# Mutating a nanobody against a bacterial acetyltransferase

The starting design is a 115-residue nanobody that lies against the strands and an adjoining loop of its target, ribosomal-protein-alanine N-acetyltransferase from Paracoccaceae. Every structure here is computed, and each mutation's effect is inferred from the modelled interface rather than measured.

Target: MIAKALTETHALAFNDARPWSEQEFEELLKQNRVTLIGDAQSFILARQVADEIEILTLATHPSLHRQGYSTKNLENLVTQARENDASTIFLEVAADNRPAIALYDKAGFAQIATRPAYYARTHGAPVDALILQKKLDPA

Starting nanobody: EVQLVESGGGLVQTGDSLRLSCAASGSDLSGYDMAWFRQAPGKQRELVARVFDGDFTYYADFAKVRFTISRDTAKQTVYLQMSSLRPEDTAVYYCAVSRPKSYYWGQGTQVTVSS

Backbone model:
Amino acid sequence: MIAKALTETHALAFNDARPWSEQEFEELLKQNRVTLIGDAQSFILARQVADEIEILTLATHPSLHRQGYSTKNLENLVTQARENDASTIFLEVAADNRPAIALYDKAGFAQIATRPAYYARTHGAPVDALILQKKLDPA
Amino acid sequence: EVQLVESGGGLVQTGDSLRLSCAASGSDLSGYDMAWFRQAPGKQRELVARVFDGDFTYYADFAKVRFTISRDTAKQTVYLQMSSLRPEDTAVYYCAVSRPKSYYWGQGTQVTVSS
């Protein structure tokens, strides 16, 4: 099942946080407005509601890091977002996830909000969630 | 499950103000983001404003100056104060509440702005 493979990649990519379960991936993948971009080794799961797209998670298997897969998937998401008449893409990212924050910053996302102490950590205090947004040009 | 009921819409004249309300029932809204969207005839539904769980707000560009979103968590209600209304603000206004894996809509309330 694709959900099992996504679960395995997600657990390896987020080993310092609560991994998403196979059931959580199964439930999301059943939704018509949810799209998988990429493959089980490097992916974005995104949801469009009205004129907004939310990145629900972005994960790349650690063996594939620093090879541009996350950047390519994000570029593909932006292309699909414009084709589907989205005005914005937004996401929530842990404040200590520096590689993801750098990725999103280079892609033109800006911080618009913070949720204090939102993510539990296996080791240490909870961390804030940063809410980042990219505005899209009209098609 | 969360149920949302919008109210406060109606027919008004250019330059008027309106306050929309959205009452939620069925669940405690702590932890939810709350938003107003609108859909004009023949147009895509679009974000007007959002208030995040941490009380930080975000406004679409057209709404930044003239509209204010707020919420009263004790009443489980979100408000949209609209000022200096224009005919292009004519739309059905929808309340929404969300968490990462849950999204709920109200039925909508019509706002019509005449010249």

Numbering runs sequentially along each chain, not by an antibody scheme. The binder's framework residues Phe37, Gln44, Arg45, Leu47 and Trp105 gather around the target's Val49 to Glu52. CDR2 covers a hydrophobic patch formed by target Ile112, Ala113 and Ile131, while CDR3 reaches Glu24, Arg47 and Val49. Each variant is made from the best design so far, called the parent.

## Y58F and K101D

Will the target be bound less tightly after Y58F and K101D?

Prediction: Yes, far less tightly. Y58F removes the hydroxyl from a CDR2 tyrosine that hydrogen-bonds to target Gln133, and K101D puts an acid where CDR3 meets target Glu24. Either could hurt, but the variant has no reliable placement to examine.

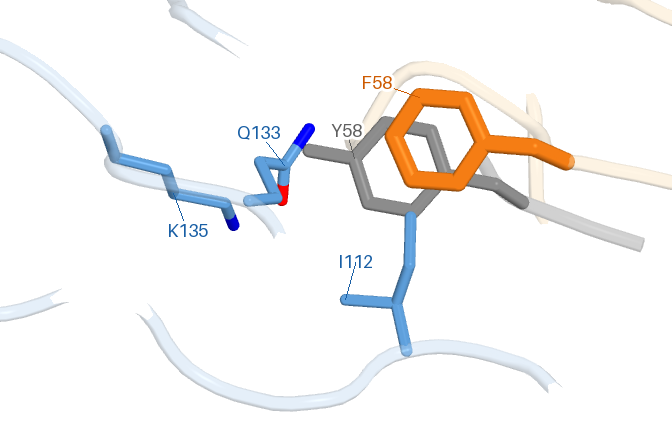
Y58F near target Ile112, Gln133 and Lys135, with the old side chain gray, the new one orange and target residues blue. The close-ups each come from a single predicted structure, whose polar contacts are dashed; only those that persist from model to model count as bonds in the text.

## Y58F and Y103A

Where does the Y58F, Y103A variant land relative to the parent?

Prediction: Far below it. Besides losing that hydroxyl, the binder gives up a CDR3 ring resting on target Val49, and no convincing complex forms. Y58F again has company, so its own cost is unknown.

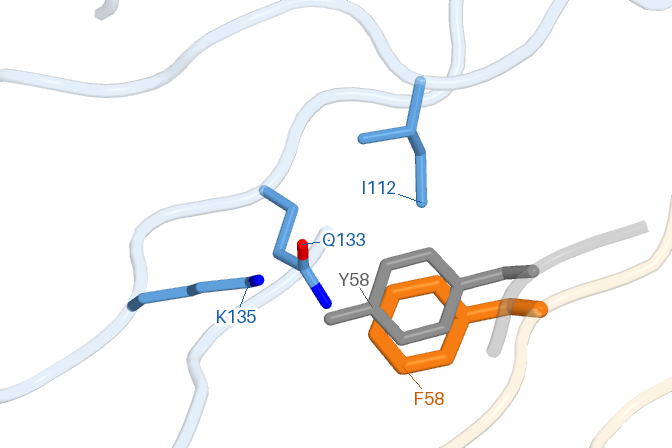
Y58F with target Ile112, Gln133 and Lys135.

## F52Y

Does F52Y weaken or strengthen the association with the target?

Prediction: It strengthens it, and the variant becomes the parent. Either ring at this CDR2 position sits against target Ala113 and Ile131, so local contacts do not explain the gain. Elsewhere, binder Arg45 acquires a backbone-to-backbone hydrogen bond with target Asp51, perhaps reflecting a small shift in seating.

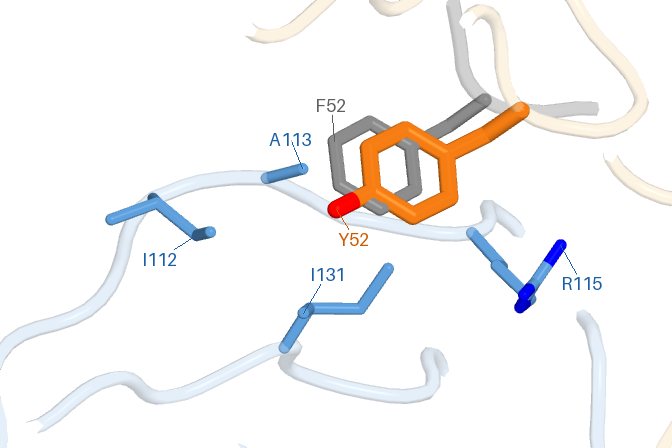
F52Y among target Ile112, Ala113, Arg115 and Ile131.

## Y52N and F56L

Which binds more strongly, the Y52N, F56L variant or the parent?

Prediction: The parent, by a wide margin. Its two CDR2 rings together cover target Ala113, Thr114, Pro116 and Ile131. A small polar asparagine and a leucine probably cover this surface less well, and the variant cannot be placed with confidence.

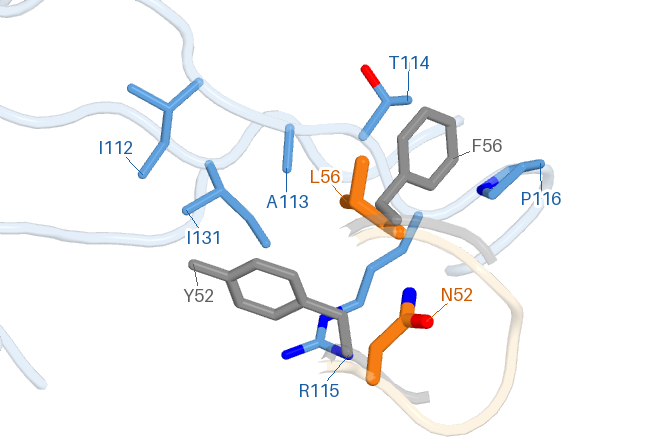
Y52N and F56L overlaid on the parent's pose, near target Ala113, Thr114, Pro116 and Ile131.

## D53E, Y58G, P100R and Y103S

What would you anticipate from combining D53E, Y58G, P100R and Y103S?

Prediction: A steep decline. The tyrosines lying on target Ile112 and Val49 both disappear, and an arginine replaces the proline whose backbone bonds to target Arg47. Lost packing and charge repulsion are plausible causes, though the binding geometry is too uncertain to tell.

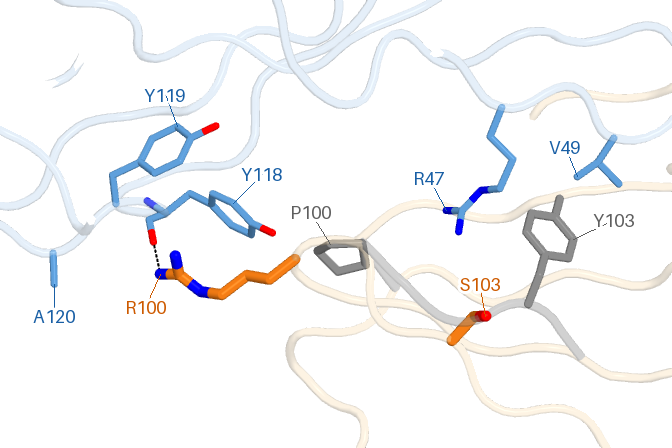
P100R and Y103S with target Arg47, Val49, Tyr118 and Tyr119.

## R99D and P100Q

Do R99D and P100Q loosen the binder's hold?

Prediction: Yes, they loosen it. In CDR3, Gln100 keeps proline's backbone hydrogen bond to target Arg47 and adds contact with target Trp20. The backbone of Asp99 also bonds to Arg47, which Arg99 only grazed. These added contacts leave the decline unexplained.

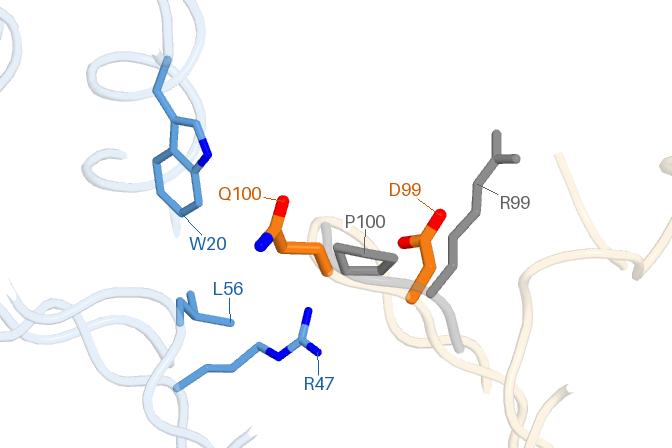
R99D and P100Q beside target Trp20, Arg47 and Leu56.

## Y58L and P100Y

Where do Y58L and P100Y leave the design relative to the parent?

Prediction: Far below it. Binder Leu58 still touches target Ile112 but loses tyrosine's packing and hydrogen bond with Gln133. Binder Tyr100 finds no lasting partner, and the backbone bond to target Arg47 is gone. Either loss may contribute.

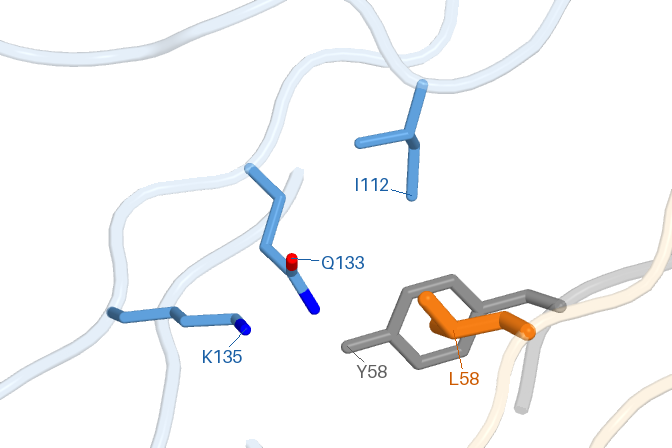
Y58L with target Ile112, Gln133 and Lys135.

## R50N

Does R50N make the association weaker or stronger?

Prediction: Much weaker. Arg50 in CDR2 forms a salt bridge with target Glu52, which the shorter, neutral asparagine cannot reproduce. This mutation alone leaves the binder without a well-defined position, suggesting that the charge pair is an anchor.

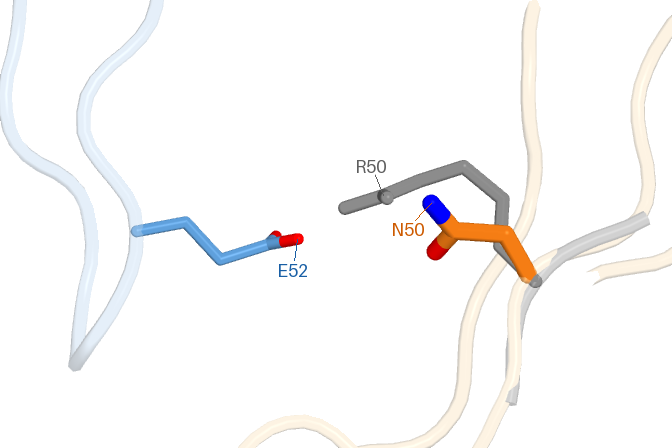
R50N overlaid on the parent's pose, beside target Glu52.

## F56E and P100F

Rank F56E with P100F against the parent: which binds more strongly?

Prediction: The variant appears stronger, and both mutations carry forward. Binder Glu56 stays against target Ala113 and trades packing on Thr114 and Pro116 for a hydrogen bond to the Thr114 backbone. Binder Phe100 exchanges the bond to target Arg47 for contact with the aromatic Trp20. Either trade could account for the gain.

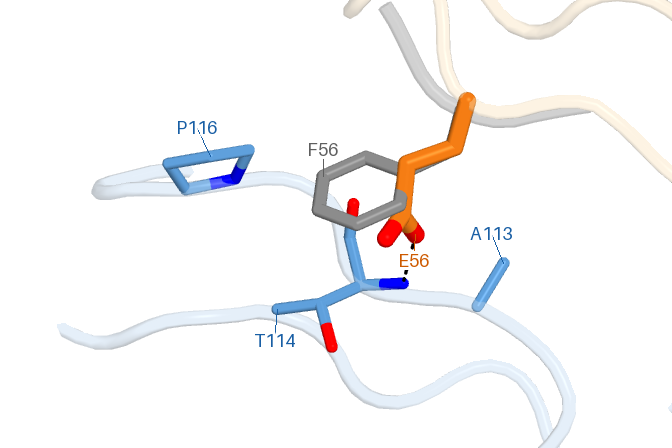
F56E alongside target Ala113, Thr114 and Pro116.

## K101R

If you tried K101R, what would you expect for binding?

Prediction: Essentially no change, so the parent keeps Lys101. Arginine retains the contact with target Glu24 and adds a salt bridge to it, but also approaches the positively charged target Arg18. Attraction and repulsion may cancel.

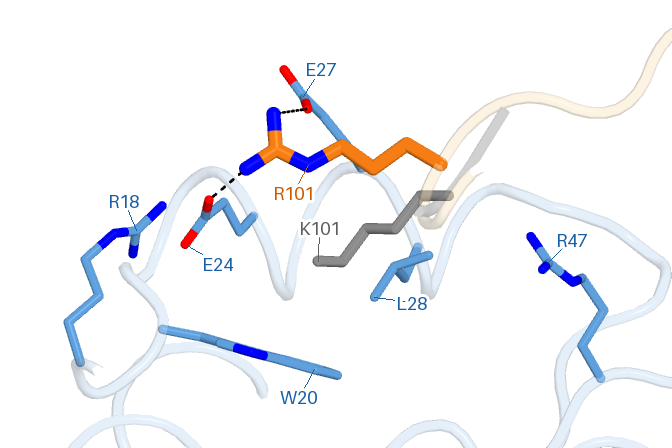
K101R among target Arg18, Glu24, Glu27 and Leu28.

## Y52F

Will the target be held less tightly after Y52F?

Prediction: No, about equally tightly, and the parent stays. Both rings lie on target Ala113 and Ile131, while binder Lys101 picks up a salt bridge with target Glu27. The hydroxyl that helped earlier seems dispensable in this background.

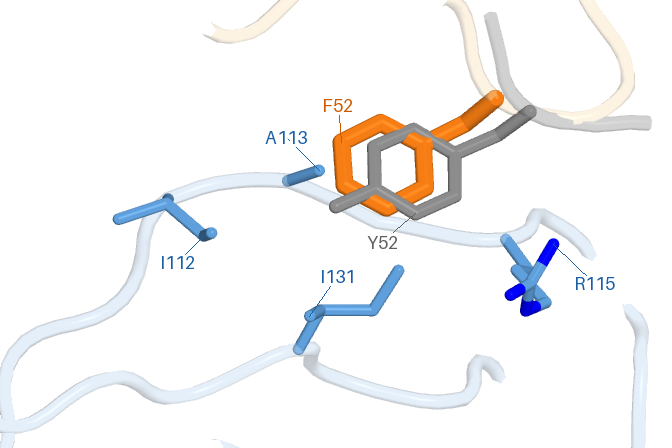
Y52F among target Ile112, Ala113, Arg115 and Ile131.

## Y52N, E56D, K101E and Y103S

Where does a variant with Y52N, E56D, K101E and Y103S land?

Prediction: Far below the parent. It removes rings from target Ile131 and Val49, shortens the acid that reaches target Thr114, and brings negative charge to the position facing target Glu24. No dependable complex emerges, and the four effects cannot be separated.

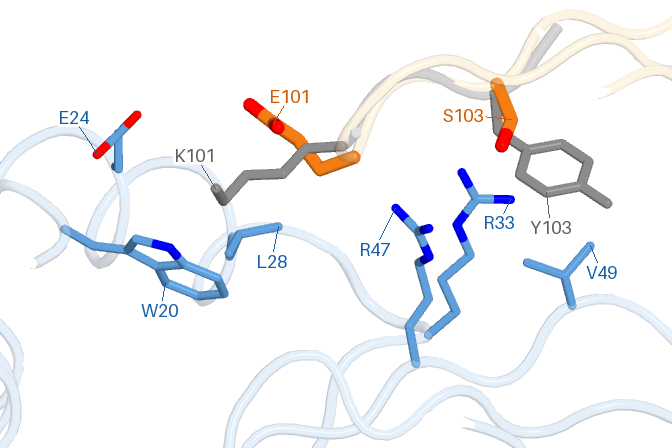
K101E and Y103S overlaid on the parent's pose, near target Glu24, Leu28, Arg47 and Val49.

## E56L

Does E56L weaken or strengthen the association?

Prediction: It weakens it. Leucine preserves the contact with target Ala113, but its side chain cannot hydrogen-bond to the Thr114 backbone. With nothing else mutated, this suggests that glutamate's polar tip makes a real contribution.

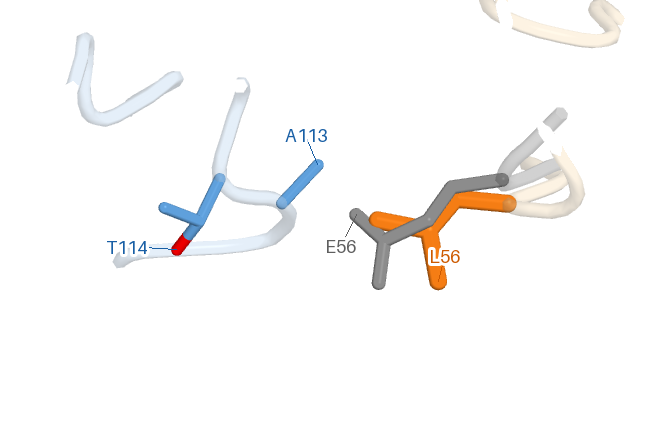
E56L next to target Ala113 and Thr114.

## Y52F, D55G, Y58N and K101R

Which binds more strongly, the parent or a variant with Y52F, D55G, Y58N and K101R?

Prediction: The variant, which becomes the new parent. Binder Phe52 adds target Ile112 to its contacts, and Asn58 keeps both the Ile112 contact and the hydrogen bond to target Gln133. Binder Arg101 forms a salt bridge with target Glu24 and leans on Leu28.

CDR2 position 55 has no steady partner before or after, but nearby Asp53 gains a salt bridge with target Arg115. Glycine might let the loop adjust, though no single mutation can take the credit.

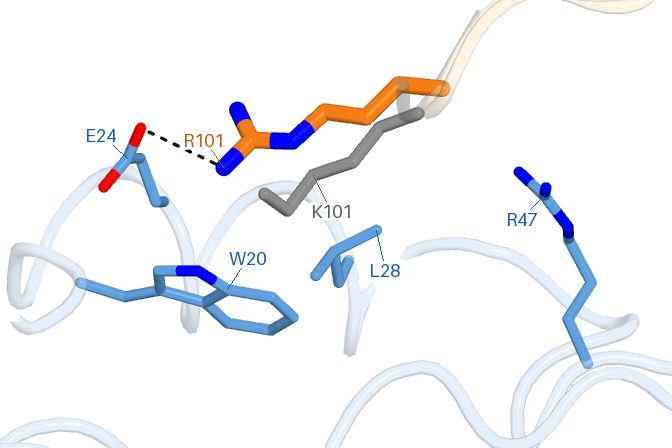
K101R with target Trp20, Glu24, Leu28 and Arg47.

## R50Y, D53Y, E56H and F100Y

What outcome would you anticipate from R50Y, D53Y, E56H and F100Y?

Prediction: A large decline. The binder loses the charges that pair with target Glu52 and Arg115, plus the glutamate that bonds to target Thr114, and its placement becomes uncertain. In this parent, Phe100 only brushes target Arg47 and Glu54, so the CDR2 losses look the likelier cause.

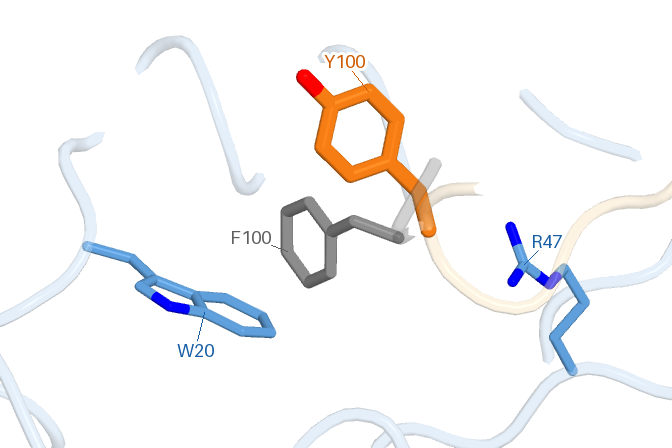
F100Y overlaid on the parent's pose, near target Trp20 and Arg47.

## What this target wants from a binder

The best design carries D55G, F56E, Y58N, P100F and K101R, with position 52 back at phenylalanine. It is predicted to bind far better than the start, through a confidently modelled interface.

Final nanobody: EVQLVESGGGLVQTGDSLRLSCAASGSDLSGYDMAWFRQAPGKQRELVARVFDGGETNYADFAKVRFTISRDTAKQTVYLQMSSLRPEDTAVYYCAVSRFRSYYWGQGTQVTVSS

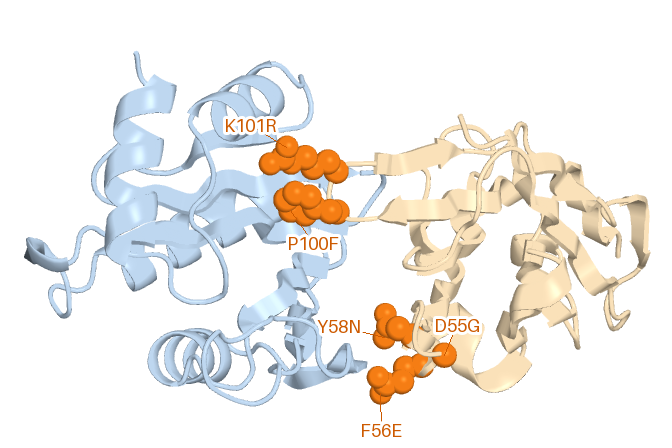
The final complex, with the target pale blue, the binder pale orange and side chains that differ from the start as orange spheres.

The predictions favor hydrophobic packing bordered by matched polar contacts. The clearest single-mutation evidence supports binder Arg50 opposite target Glu52, and Glu56 reaching the target's Thr114 backbone. The better designs also keep an aromatic ring at 52 over target Ala113 and Ile131, a hydrogen-bonding tyrosine or asparagine at 58 for target Gln133, and a positive residue at 101 facing target Glu24.

In the final model, binder Asp33 and Asp53 pair with target Arg115, while Tyr103 and Trp105 cover target Val49. The framework contacts around target Ala50 and Asp51 persist, though no mutation tests them.

The predictions argue against giving up Arg50 or putting leucine at 56. Acids at 101, small residues at 103 and asparagine at 52 also look best avoided, although each appears only alongside other mutations.